Target, a DUF721 domain-containing protein from Saganbacteria (possibly a single domain of it): MTELLKNIFCDSKLLKCLNGVLLWEKVVNKKIAKHTQAVKILNKVLYVVADSSVWAQELNFLKREIIDKINKEANEILVKDIRFKVGGLD

Starting minibinder, 70 residues: HFSEWKILKKIFKILQDFFKKYDDEEIKKNKRLRRRFKRFLLRKLRKNRHKISDEYFDEFSRILHKIFDA

The site is a largely hydrophobic helical surface of the target that includes Leu4, Leu5, Ile8, Phe9, Leu14, Leu15, Leu18, Val21 and Leu22. It also takes in strand residues Val39 to Leu42 and the polar Thr2, Asp11, Ser12, Asn19 and Asp90. The binder meets it mainly through helices 1 and 4. All structures are predicted, and the binding outcomes are computed from them rather than measured. Each mutant is made from, and compared with, the current lead, initially the starting design.

Leu42Met changes a residue in binder helix 3 that has no stable contact with the target. The mutation is predicted to be neutral. Methionine makes no lasting contact either, which probably explains the result.

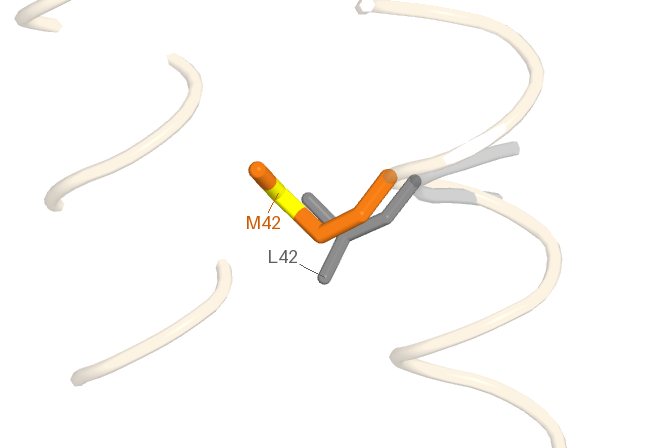
Leu42Met, with the old side chain in gray and the new in orange; target residues, blue in close-ups, are too distant to appear here. The close-ups each come from a single predicted structure, whose polar contacts are dashed; a bond that most other predictions lack is treated as absent in the text.

Ile67Leu alters a helix 4 residue that rests against target Ile8. Predicted binding is about the same. Leucine keeps that contact and also reaches target Leu4, apparently to little advantage.

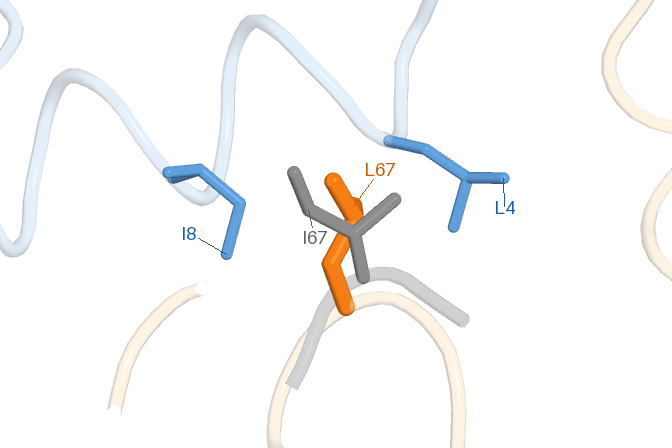
Ile67Leu beside target Leu4 and Ile8.

Phe12Ile replaces a helix 1 ring seated among target Phe9, Leu15, Leu18, Asn19 and Leu22. This mutant is expected to be a far weaker binder. It cannot be reliably placed on the target, perhaps because a smaller, β-branched side chain leaves much of this broad patch uncovered.

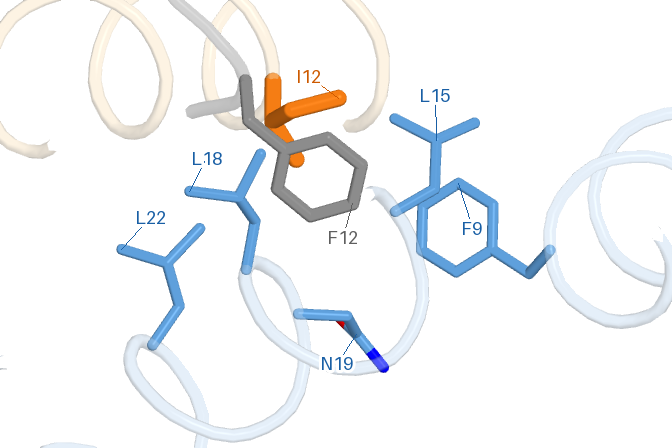
Phe12Ile among target Phe9, Leu15, Leu18, Asn19 and Leu22.

Gln16Lys, also in helix 1, exchanges a residue that hydrogen-bonds to target Asn19. The effect is predicted to be neutral. Lysine bonds to the same asparagine, suggesting that either an amide or an amine can serve.

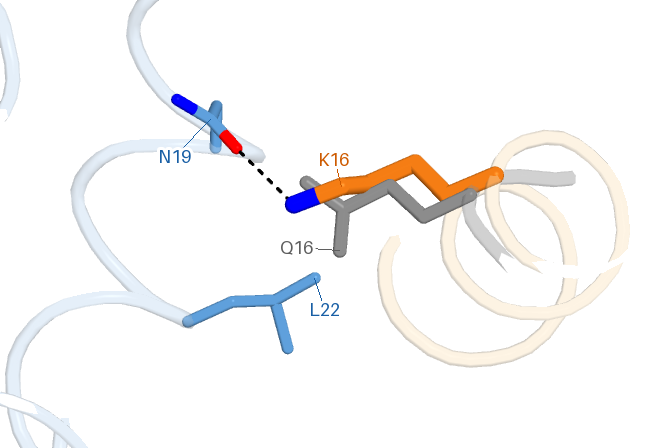
Gln16Lys with target Asn19 and Leu22.

Lys6Arg changes the helix 1 partner in a salt bridge with target Asp90. Predicted binding hardly moves. Arginine preserves both the bridge and the packing against that aspartate, so the two positive side chains appear interchangeable.

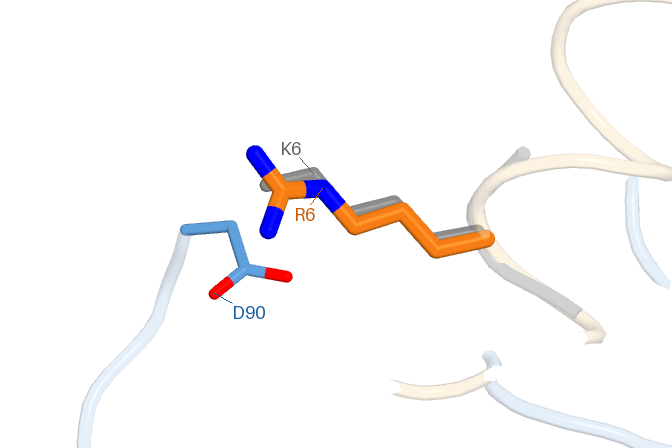
Lys6Arg next to target Asp90.

Ile63Leu reshapes a helix 4 side chain lying against target Ile8, Ser12 and Leu15. It is predicted to diminish binding. Leucine still meets target Ser12 and Leu15 but loses Ile8. As the two residues are isomers, the position of the branch seems to matter for this fit.

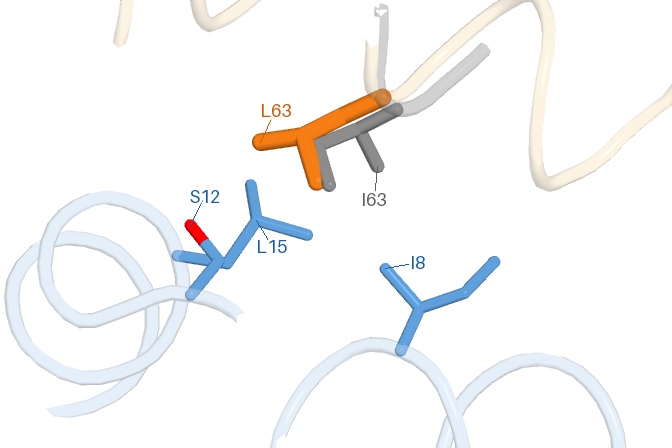
Ile63Leu with target Ile8, Ser12 and Leu15.

Ile27Leu makes the same exchange in helix 2, where isoleucine only grazes target Leu4. The mutant is expected to bind about as well as the current lead. Leucine has no persistent target contact, and there was probably little to lose.

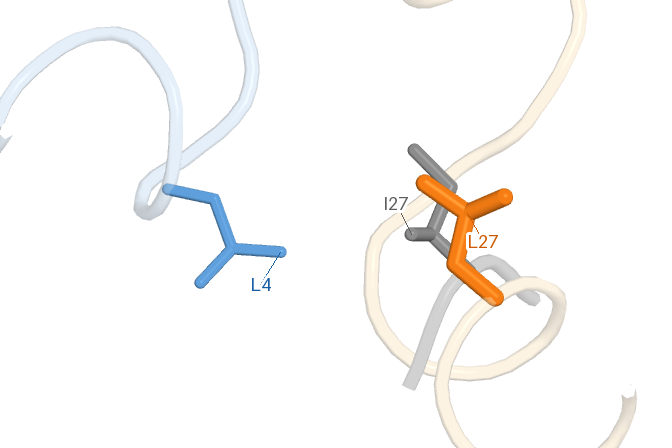
Ile27Leu near target Leu4.

Tyr56Phe removes the hydroxyl from a helix 4 ring that leans on target Leu14. Predicted binding is much weaker. The ring still touches Leu14, but binder Trp5 loses its contact with that residue, and binder Lys13 parts from target Leu22. The hydroxyl may help position the binder's helices, although no hydrogen bond to the target accounts for so large an effect.

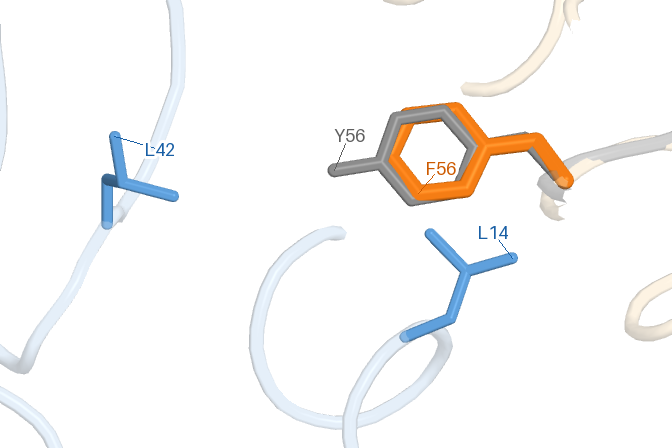
Tyr56Phe with target Leu14 and Leu42.

Phe60Arg substitutes a helix 4 residue in contact with target Leu15 and Leu18. The mutation is predicted to be strongly deleterious. No dependable bound arrangement emerges, plausibly because burying a charge among leucines is costly and the ring's packing is gone.

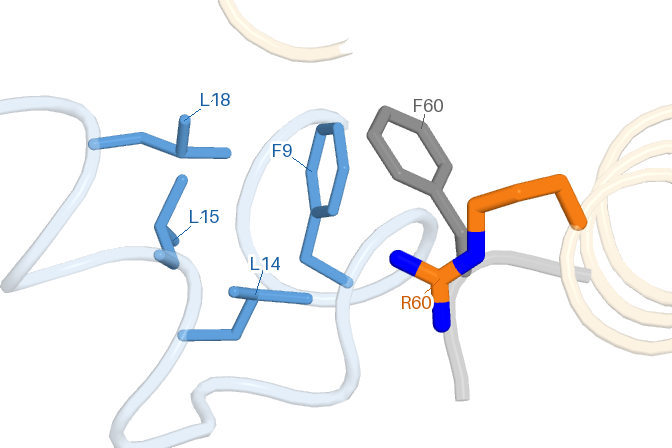
Phe60Arg among target Phe9, Leu14, Leu15 and Leu18.

Lys13Val shortens a helix 1 side chain that lies against target Leu22. Predicted binding is essentially unchanged. Valine maintains the contact, which suggests that it depends on nonpolar carbons more than on charge.

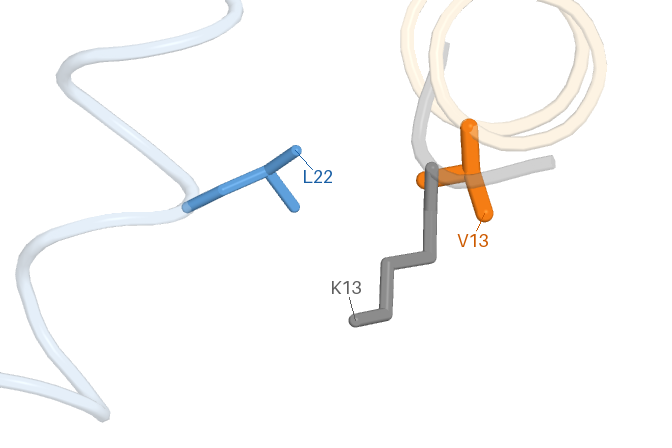
Lys13Val beside target Leu22.

Leu8Val trims a helix 1 residue that touches target Leu14 and Leu18. This is predicted to diminish binding sharply. The binder's placement becomes uncertain. Valine may be too short to reach both leucines, and it is also less favorable in a helix.

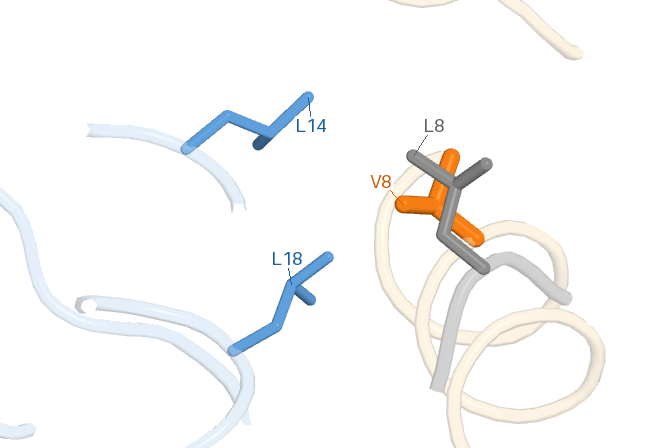
Leu8Val with target Leu14 and Leu18.

Glu59Tyr replaces a helix 4 glutamate that hydrogen-bonds to target Ser12 and lies along target Leu14. A much weaker binder is expected. The complex cannot be modelled with confidence; the rigid, bulky ring probably cannot reproduce the geometry of the glutamate's contacts.

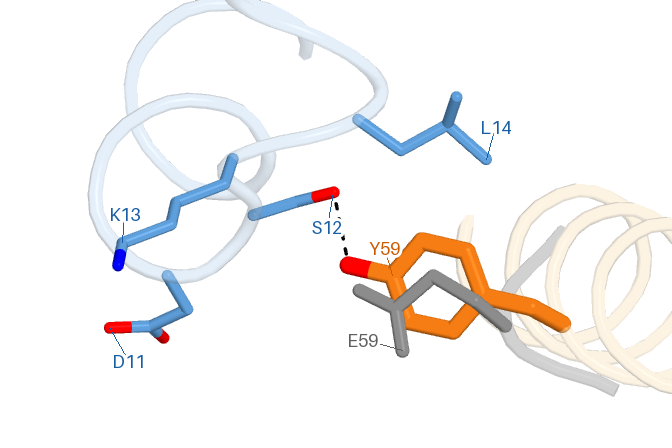
Glu59Tyr with target Asp11, Ser12, Lys13 and Leu14.

Ile67Val takes one carbon from a helix 4 side chain touching target Ile8. It is predicted to be neutral. Valine still reaches Ile8, so this contact seems to accept several aliphatic shapes.

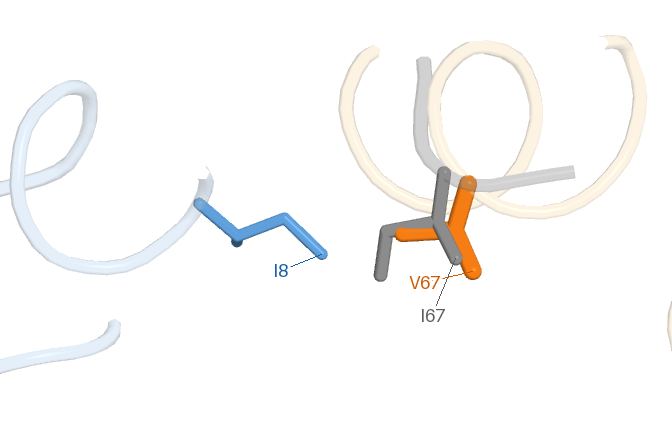
Ile67Val next to target Ile8.

Glu59Ser puts a small polar residue in place of the glutamate that engages target Ser12 and Leu14. Predicted binding is far weaker. Serine loses the hydrogen bond and only brushes Leu14, while binder Trp5 and Ile63 lose touch with target Leu14 and Ile8, respectively. Taken with the tyrosine mutant, this suggests a need for glutamate's particular reach and hydrogen-bonding group.

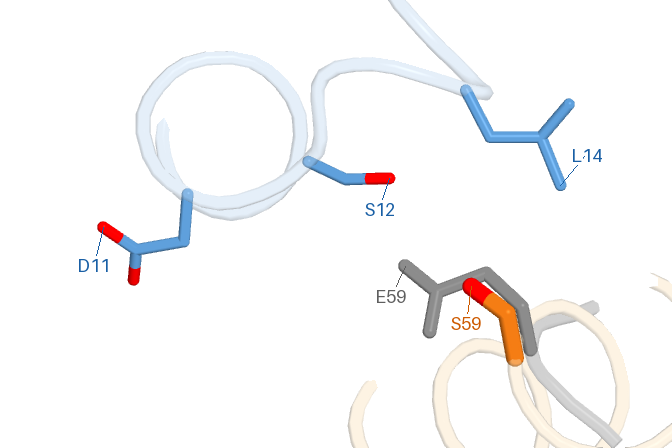
Glu59Ser with target Asp11, Ser12 and Leu14.

Trp5Leu replaces the helix 1 indole that spans target Leu14, Cys17, Leu18 and Lys40. The mutation is predicted to be highly deleterious. No well-defined binding mode remains, likely because leucine is too small to bridge the target's helix and strand.

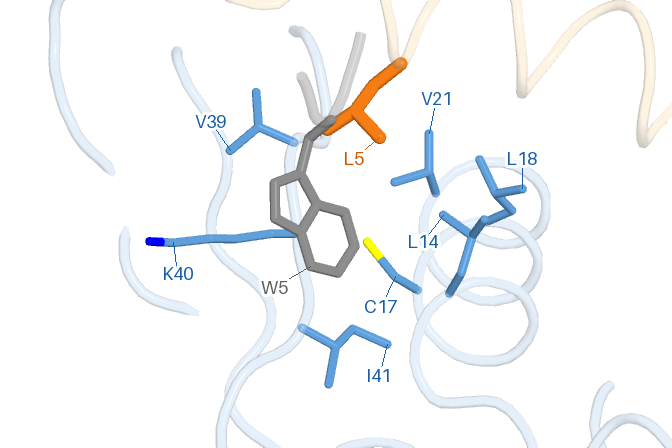
Trp5Leu among target Leu14, Cys17, Leu18, Val21 and Val39 to Ile41.

Lys9Leu changes a helix 1 lysine that touches target Val21 and Leu22 and hydrogen-bonds to the backbone of target Ala38. It is predicted to boost binding, and this mutant becomes the current lead. Leucine keeps target Val21 and Leu22 and adds Leu18, while the hydrogen bond disappears, as does the contact between binder Lys13 and target Leu22. A nonpolar, helix-favoring side chain probably suits this hydrophobic patch well enough to outweigh those losses.

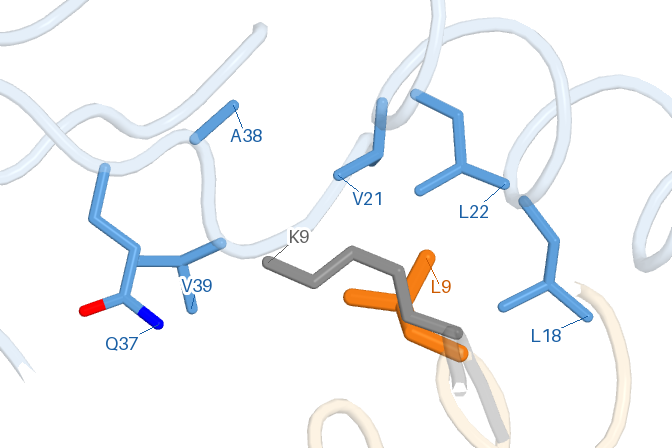
Lys9Leu with target Leu18, Val21, Leu22 and Gln37 to Val39.

Phe12Tyr, made with Leu9 in place, adds a hydroxyl to the ring surrounded by target Phe9, Leu15, Leu18, Asn19 and Leu22. Predicted binding is similar, and phenylalanine stays. Tyrosine retains all those neighbors and gains a hydrogen bond to Asn19, perhaps offset by binder Phe60 losing target Leu15. The contrast with isoleucine points to the aromatic ring as the important feature.

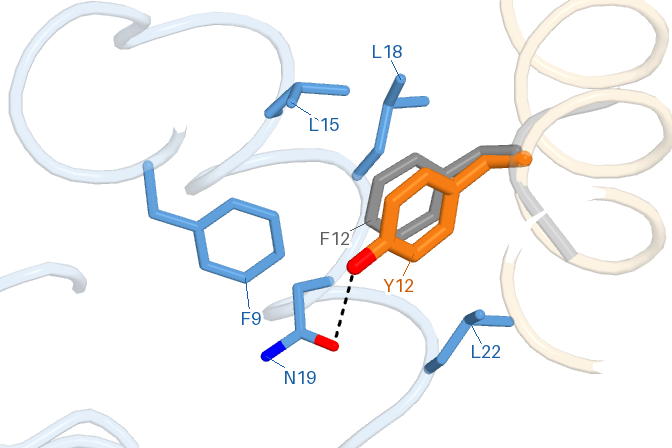
Phe12Tyr among target Phe9, Leu15, Leu18, Asn19 and Leu22.

Asp23Ser alters a binder loop residue in marginal contact with target Thr2. This mutation is predicted to be neutral and is not kept. Serine does not consistently meet the target, in keeping with a peripheral position.

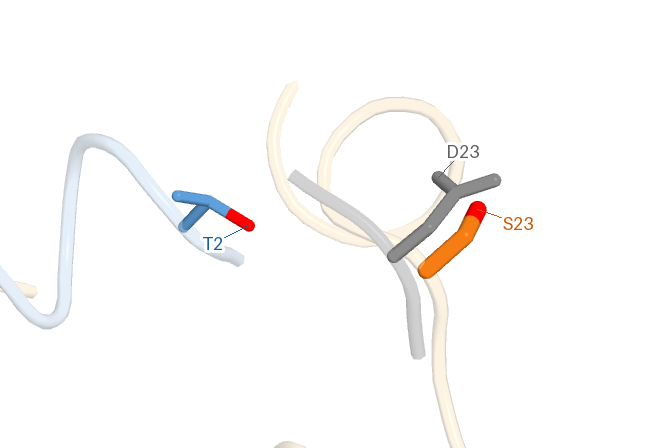
Asp23Ser near target Thr2.

Phe2Pro replaces a ring in the binder's N-terminal loop that, in the current lead, rests on target Val39. Predicted binding is stronger, and the mutation is retained. Proline has no stable target contact, so direct packing does not explain the gain. It may instead restrain the backbone leading into helix 1.

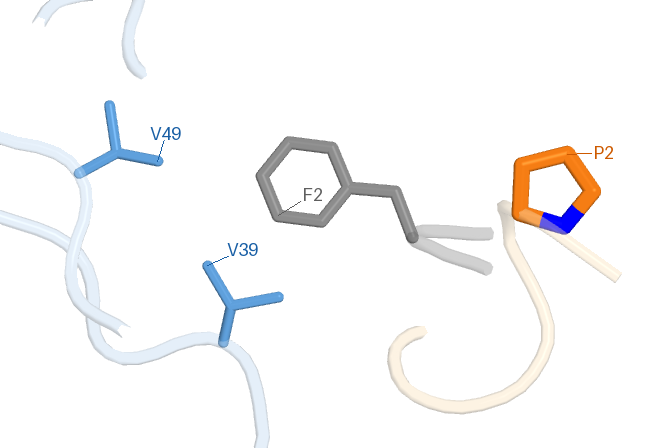
Phe2Pro with target Val39 and Val49.

The best design overall carries Lys9Leu and Phe2Pro. Its interface is modelled with confidence, and its predicted binding is far stronger than that of the starting design.

Final minibinder: HPSEWKILLKIFKILQDFFKKYDDEEIKKNKRLRRRFKRFLLRKLRKNRHKISDEYFDEFSRILHKIFDA

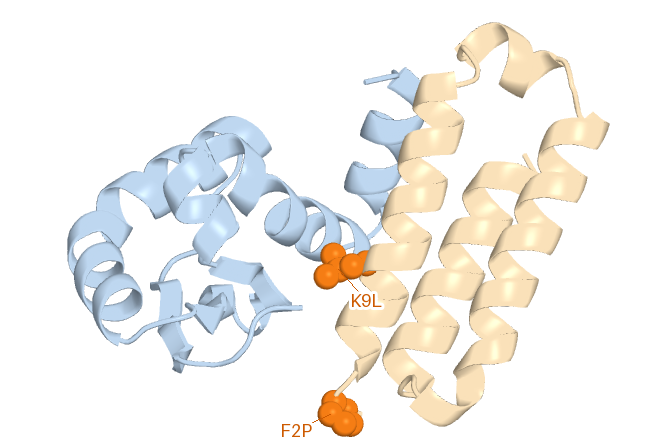
The final complex, with the target in pale blue, the binder in pale orange, and the side chains introduced by Phe2Pro and Lys9Leu as orange spheres.

The predictions favor a binder that covers the target's leucine-rich surface with closely fitted nonpolar side chains. On binder helix 1, this means the large Trp5 reaching from the target's helix to its strand, leucine at positions 8 and 9 against target Leu18, and phenylalanine or tyrosine at position 12. On helix 4, it means Tyr56 with its hydroxyl, Phe60 and Ile63, together with Glu59 bonded to target Ser12. Proline is preferred to phenylalanine at binder position 2, despite its lack of a lasting contact.

There is more latitude elsewhere on the binder: lysine or arginine at position 6 facing target Asp90, lysine or valine at 13, glutamine or lysine at 16 facing target Asn19, and isoleucine, leucine or valine at 67. The predictions argue against smaller side chains at binder positions 5, 8 and 12, phenylalanine at 56, serine or tyrosine at 59, arginine at 60 and leucine at 63.